Researcher: The target is a TetR-family regulatory protein from Actinomycetes: MLLVTATNDLRERRRLATQGEIEAVALELFAERGSERTTVEDIAAAAGVSQRTFFRYFPTKEDAALGVNRSFQEAFTAELARGRNVFEAVEATLAGLRTRDGAVERLLRVRCLLARDDNLNRAAIAFDTQACHSNQKLMGGTLRARVVMETVSVALRASLDDWALRRHDGEDADLLEIFREACRYTNLTETP

The starting antibody Fv, with heavy (HC) and light (LC) chains each numbered sequentially, is: VH: EVQLVQSGAEVKKPGSSVKVSCKASGYTFSSSSINWVRQAPGQGLEWMGEIDLIDDEIFYAQKFQGRVTITADKSTSTAYMELSSLRSEDTAVYYCARSGDRDGKAVALDYWGQGTTVTVSS VL: DIQMTQSPSSLSASVGDRVTITCRISENTRFRLAWYQQKPGKAPKLLIYAADKLEDGVPSRFSGSGSGTDFTLTISSLQPEDFATYYCQHFSIDSLTFGQGTKLEIK

Predicted complex (target, then binder):
């Protein structure tokens, strides 16, 4: 995450705060009523912004729930740029969640919503699919890049689903360890 | 019926400023935004900036940053655009336009003023 | 830095023709795109908002399509009053951008 400096960056800090408030309000309303019963008007009003301001940040109401997906994609591509392979980049991104205030809990909250809201889940899958294709292109668009990215994406999604279920059931589950286990079931790394 | 009525044509000298007004009626002025768009003779549409009256936030196109000032007076339902340090290439028709107030119309400009011709010549 | 390209820049057509105008945008805008008609000496008039939704009072021969980066305005059967300049418009976080325009002329 870029830190906004105090010089001429006051406007950017206000935008990040506005975006964050809209995201938080959207998640609250989606948890309370479900996404089908929540409108852009509802979210904008609760966040104290116009619908035009909502659409500056989010093309759809569902996109307001996907901040964690966007943040993950940003962190992941940064780790790839450091020369990590795809599996290492995912591990580093997951490990980084523990250093950010509230990030693990926000991720859990979103994963629990996706598990019970078909509309939000479809939007998340669409985002993740597009992100996967973008990552393949960044890696040169080869068959290897396609297979590796698809395999890692499956392992990551299965890990997130499994982790969210365990945490919902009261277990003290470690997402990074679950991901490492999921990767051992693939043929692209060391198999069990 | 939504209407945006702009101030009359202006002839200005280089280096001066112009302030164009846009008076709104037929809707709740503070419930949308006012955008400013100009069109030089024979040219396309060029967005200059916007004032969002719900959020009290102002946006400027990078090209005009530092020369344009957008304001509004909610008590008179009037928006203003002031362009300073005028040059001959600022000769254009200047339009105000309202954003739509809900859903997908919030990303578009649904009502436009009649335009104000500003001519910059020595 | 959003770049928008309308194609073609001008077009000649006859009454009754089906006409398409395209707008390509350098980043994914999803549905945050609108189309406008402008006649000489007049303000632009909104035709299509949210990529494919028809503004009230606009004839049904006008339609919009597309998503993401590639968008199309279609006039299914051209009428004499449709000869005008057409603009696409993108909306994003801190900017609003118009395409360069497409002048539609009678053949």

Modeller: All structures and binding outcomes here are computer predictions, not measurements.

Researcher: Do LC F31->Y, R32->T and F91->Y improve, impair or maintain binding?

Modeller: They likely impair it. The new tyrosine hydroxyls allow hydrogen bonding, with LC Y31 bonding to the target's F55 backbone and LC Y91 to target R56. But LC T32 loses the arginine's bond to that backbone, and HC S33 and A106 lose contacts with target R52, which may outweigh the gains.

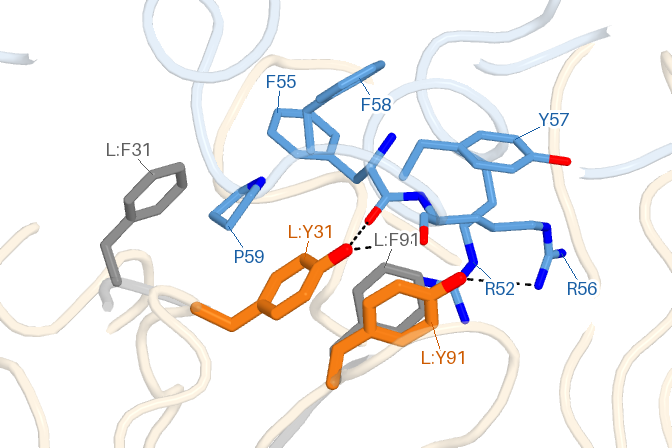
LC F31->Y and F91->Y near target R52, F55, R56 and P59, with old side chains gray, new ones orange and target residues blue. These views use one predicted model apiece and draw its polar contacts as dashes; some don't hold up in repeat predictions, and the text doesn't count them.

Researcher: Characterise the effect of HC N35->E and R102->S with LC R30->W.

Modeller: Unfavourable: predicted binding suffers. HC 35 turns its hydrogen bond with target R52 into a salt bridge, and HC 102 remains peripheral. LC W30 still lies against target P59 but cannot replace the arginine's salt bridge to target D63, a plausible cost.

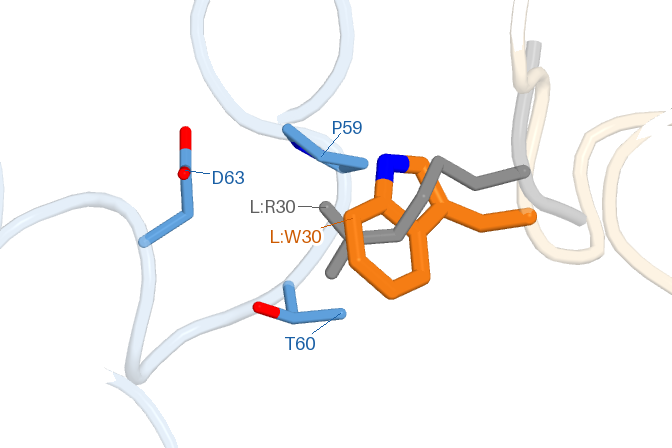
LC R30->W beside target P59, T60 and D63.

Researcher: Is HC D55->E with LC R32->Q and L96->R worth pursuing?

Modeller: No, it is predicted to bind far worse, with no reliable placement on the target. HC D55 was hydrogen-bonded to target S50 and T53, an arrangement a longer acid may not fit. LC R96 could also put positive charge near target R52.

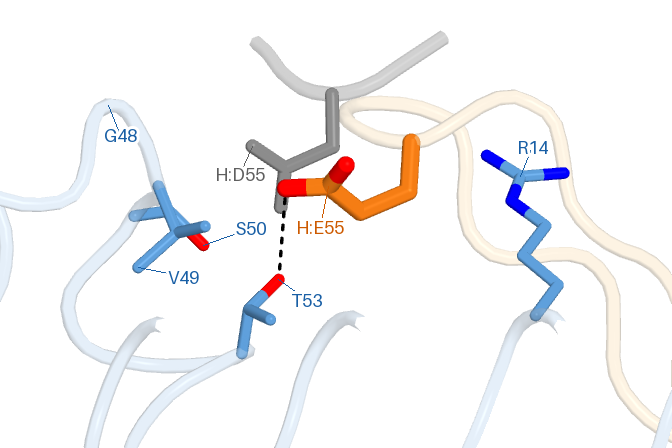
HC D55->E near target V49, S50 and T53.

Researcher: True or false: HC I54->L with D103->H strengthens binding.

Modeller: False; modelled binding weakens. HC 54 still rests on target S50, and HC 103 keeps its backbone hydrogen bond to target Q51. The contacts don't explain the decline.

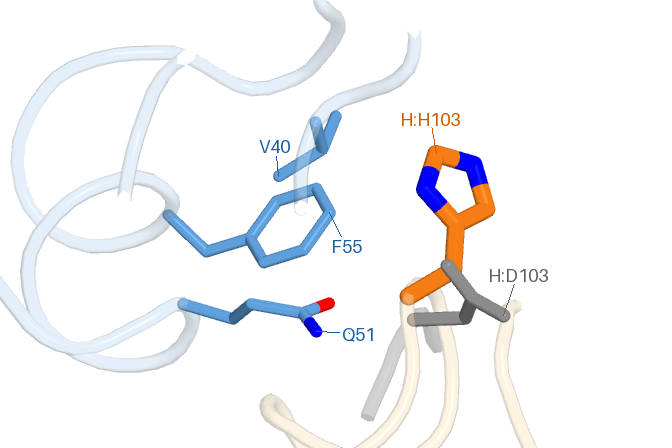
HC D103->H near target Q51 and F55.

Researcher: Predict the consequence of HC E50->W with LC F31->L and I93->D.

Modeller: Probably much weaker engagement, and the docking becomes uncertain. HC E50 formed salt bridges with target R52 and R56, which a bulky, neutral tryptophan cannot do. That is my main suspect, though both LC mutations also alter contact residues.

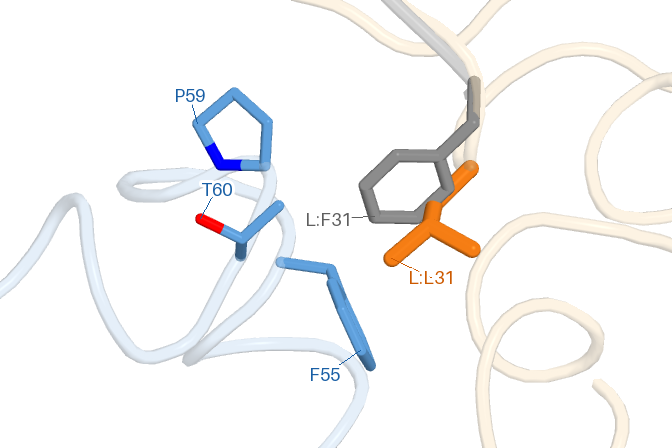
LC F31->L beside target F55, P59 and T60.

Researcher: Up, down or flat after LC R32->K, F91->S and I93->V?

Modeller: Sharply down in the prediction, without a dependable complex. The LC F91 ring lay against target R52, F55 and R56. Serine is too small to fill that space, though its effect is inseparable from the milder mutations.

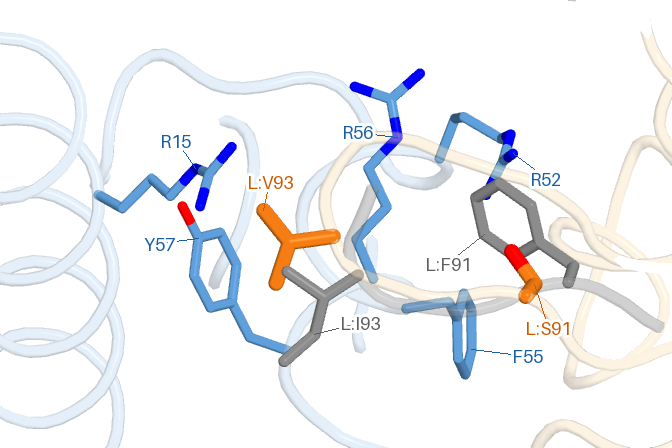
LC I93->V and F91->S near target R15, R52, F55 and R56.

Researcher: Estimate the effect of HC R102->G and L109->W with LC F31->L.

Modeller: They likely impair binding severely, and no clear binding mode emerges. Both HC residues only grazed the target, so the mutations may disturb their loop's shape. LC L31 also removes a ring that covered target F55, P59 and T60.

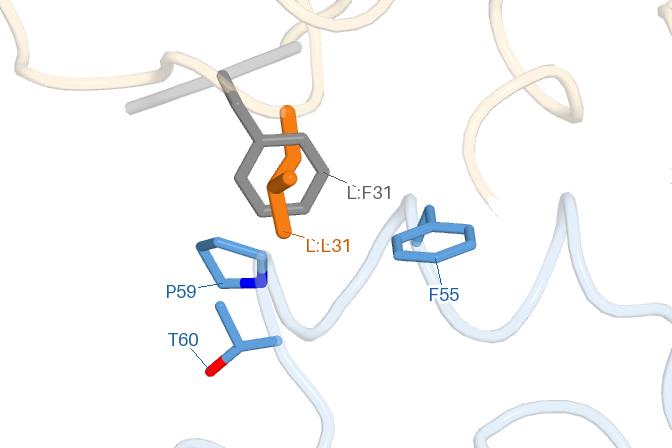
LC F31->L with target F55, P59 and T60.

Researcher: How would you characterise HC F59->Y with LC S92->P and D94->V?

Modeller: Very unfavourable: predicted binding falls and the orientation is unresolved. Valine cannot keep LC D94's salt bridge to target R15, and proline may distort the same loop. HC Y59 also adds a hydroxyl to the ring that sat against target R56.

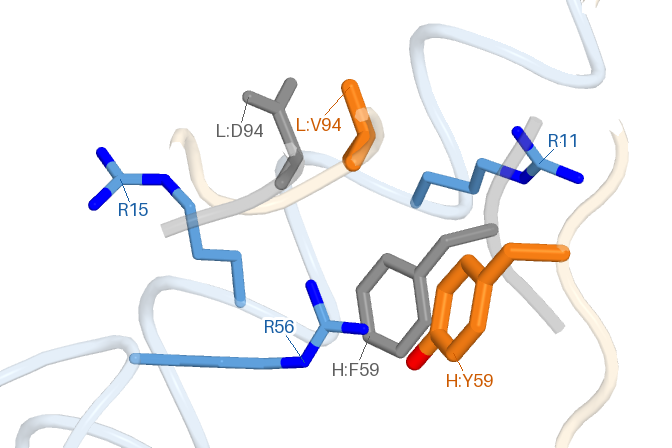
HC F59->Y and LC D94->V near target R11, R15 and R56.

Researcher: Is the candidate with HC I54->Q, HC G104->L and LC F31->M worth pursuing?

Modeller: Yes, it is expected to bind better, and replaces the starting sequence as the working design. HC L104 packs against target F55, where glycine made no lasting contact. HC Q54 stays on target S50, while LC M31 keeps only target P59 from the old ring's contacts. The leucine's hydrophobic contact may drive the gain, but isn't isolated.

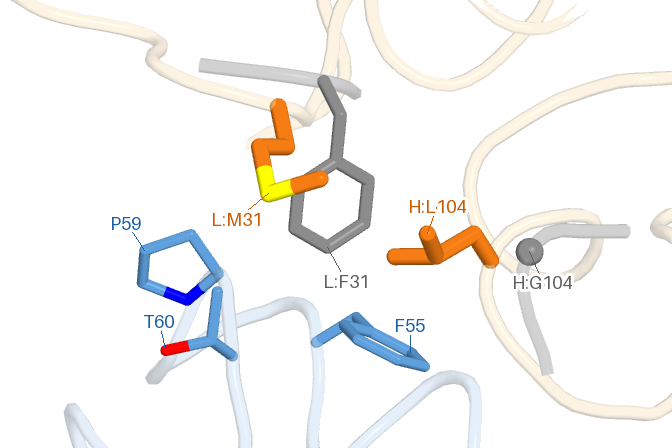
LC F31->M and HC G104->L beside target F55, P59 and T60.

Researcher: True or false: HC L104->G with A106->G strengthens the working design's binding.

Modeller: False; predicted binding weakens and the antibody shifts. Both glycines merely brush target F55. HC A106's packing on target Q51 and R52 goes, as does its backbone bond to the latter. This loop seems to need side chains for packing or stiffness.

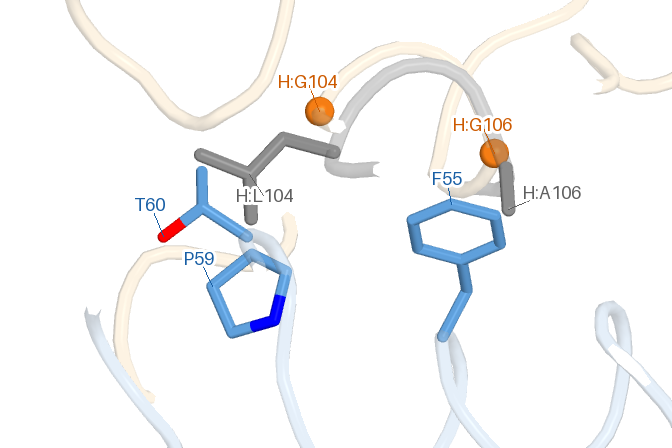
HC A106->G and L104->G near target F55, P59 and T60.

Researcher: What do you predict for HC F59->I with D101->W?

Modeller: Probably weaker engagement. HC I59 still meets target R56, and HC 101 remains marginal beside target Q51. An aromatic face may suit the arginine better, and HC D55 and A106 also lose some packing.

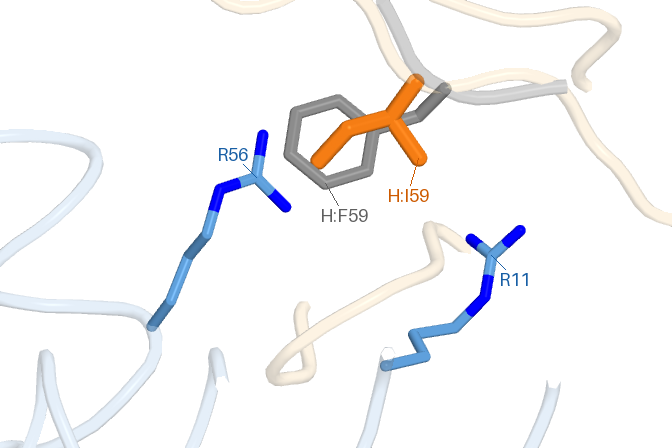
HC F59->I near target R11 and R56.

Researcher: Up, down or flat after HC N35->A and I58->D with LC I93->R?

Modeller: Up, by prediction, so this becomes the working design. HC 58, previously out of contact, gains a salt bridge and backbone hydrogen bond to target R11. LC R93 keeps the backbone bond to target R56, trades packing on target R15 for R56 and Y57, and pairs with target E12. HC A35 gives up only a faint contact. Better charge matching plausibly explains the gain.

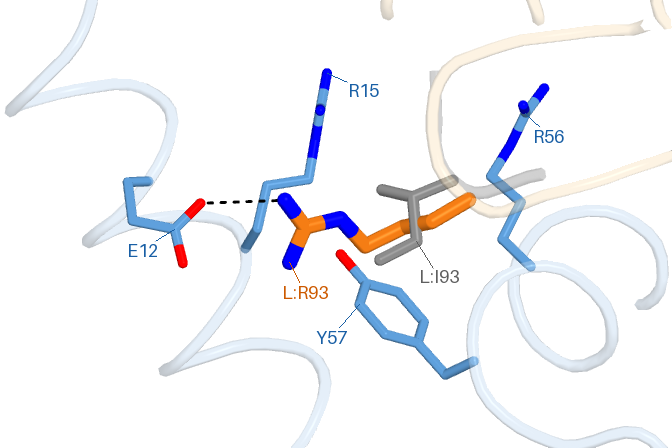
LC I93->R near target E12, R15, R56 and Y57.

Researcher: Do LC T29->S and R32->G improve, impair or maintain binding?

Modeller: They likely improve it, and both join the working design. Neither new residue holds a target contact, and LC R32's bonds to the target's F55 and R56 backbone disappear. Elsewhere, LC M31 reaches target F55, HC Q54 bonds to the target's V49 backbone, and HC E57 pairs with target R11. The benefit seems indirect, perhaps from a more flexible loop.

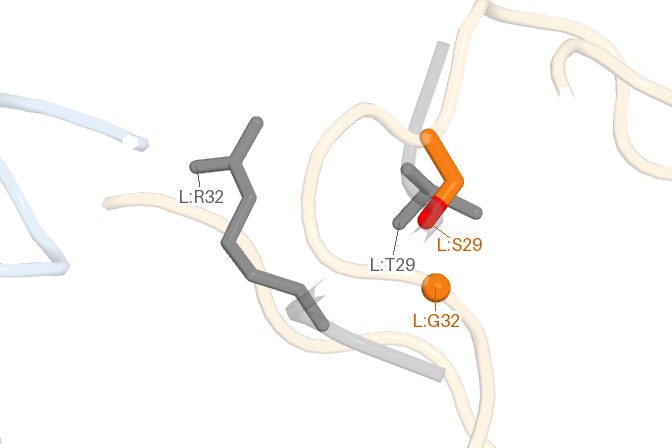
LC R32->G and T29->S, with no target residue close enough to draw.

Researcher: Characterise HC S33->G and D52->N with LC R30->F.

Modeller: Unfavourable: computed binding suffers. HC N52 keeps the hydrogen bond to target S50 but loses T53, while HC G33 drops a faint contact with target R52. LC F30, like tryptophan earlier, retains target P59 but forfeits the salt bridge to target D63, suggesting that charge matters there.

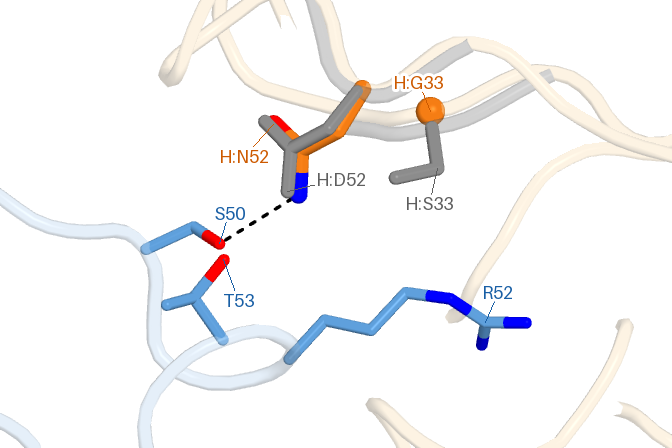
HC D52->N and S33->G near target S50, R52 and T53.

Researcher: Which design is best overall?

Modeller: The working design, carrying HC N35->A, I54->Q, I58->D and G104->L with LC T29->S, F31->M, R32->G and I93->R. It has a confidently modelled interface and far better predicted binding than the start: VH: EVQLVQSGAEVKKPGSSVKVSCKASGYTFSSSSIAWVRQAPGQGLEWMGEIDLQDDEDFYAQKFQGRVTITADKSTSTAYMELSSLRSEDTAVYYCARSGDRDLKAVALDYWGQGTTVTVSS VL: DIQMTQSPSSLSASVGDRVTITCRISENSRMGLAWYQQKPGKAPKLLIYAADKLEDGVPSRFSGSGSGTDFTLTISSLQPEDFATYYCQHFSRDSLTFGQGTKLEIK

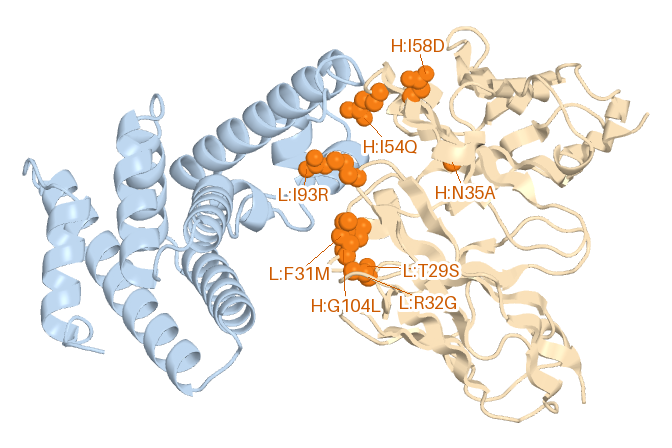
The whole final complex, target pale blue and binder pale orange, with side chains that differ from the start as orange spheres.

Researcher: What does this target want from a binder?

Modeller: The predictions favour acids facing its arginines: HC E50 for target R52 and R56, HC E57 and D58 near target R11, and LC D94 for target R15. Target D63 suits a positive partner, LC R30. Short acids at HC 52 and 55 hydrogen-bond to target S50 and T53.

Target F55 favours hydrophobic cover from HC L104 and V107 and LC M31 and F91. HC A106 fits against target Q51 and R52, while HC F59 and LC R93 pack against target R56. LC 32 needs no contact of its own.

The predictions argue against removing those charge pairs, shrinking the packing residues, or putting tryptophan or proline at the edge of the interface in either chain's third binding loop. Mutations always came in groups, so each preference remains an inference.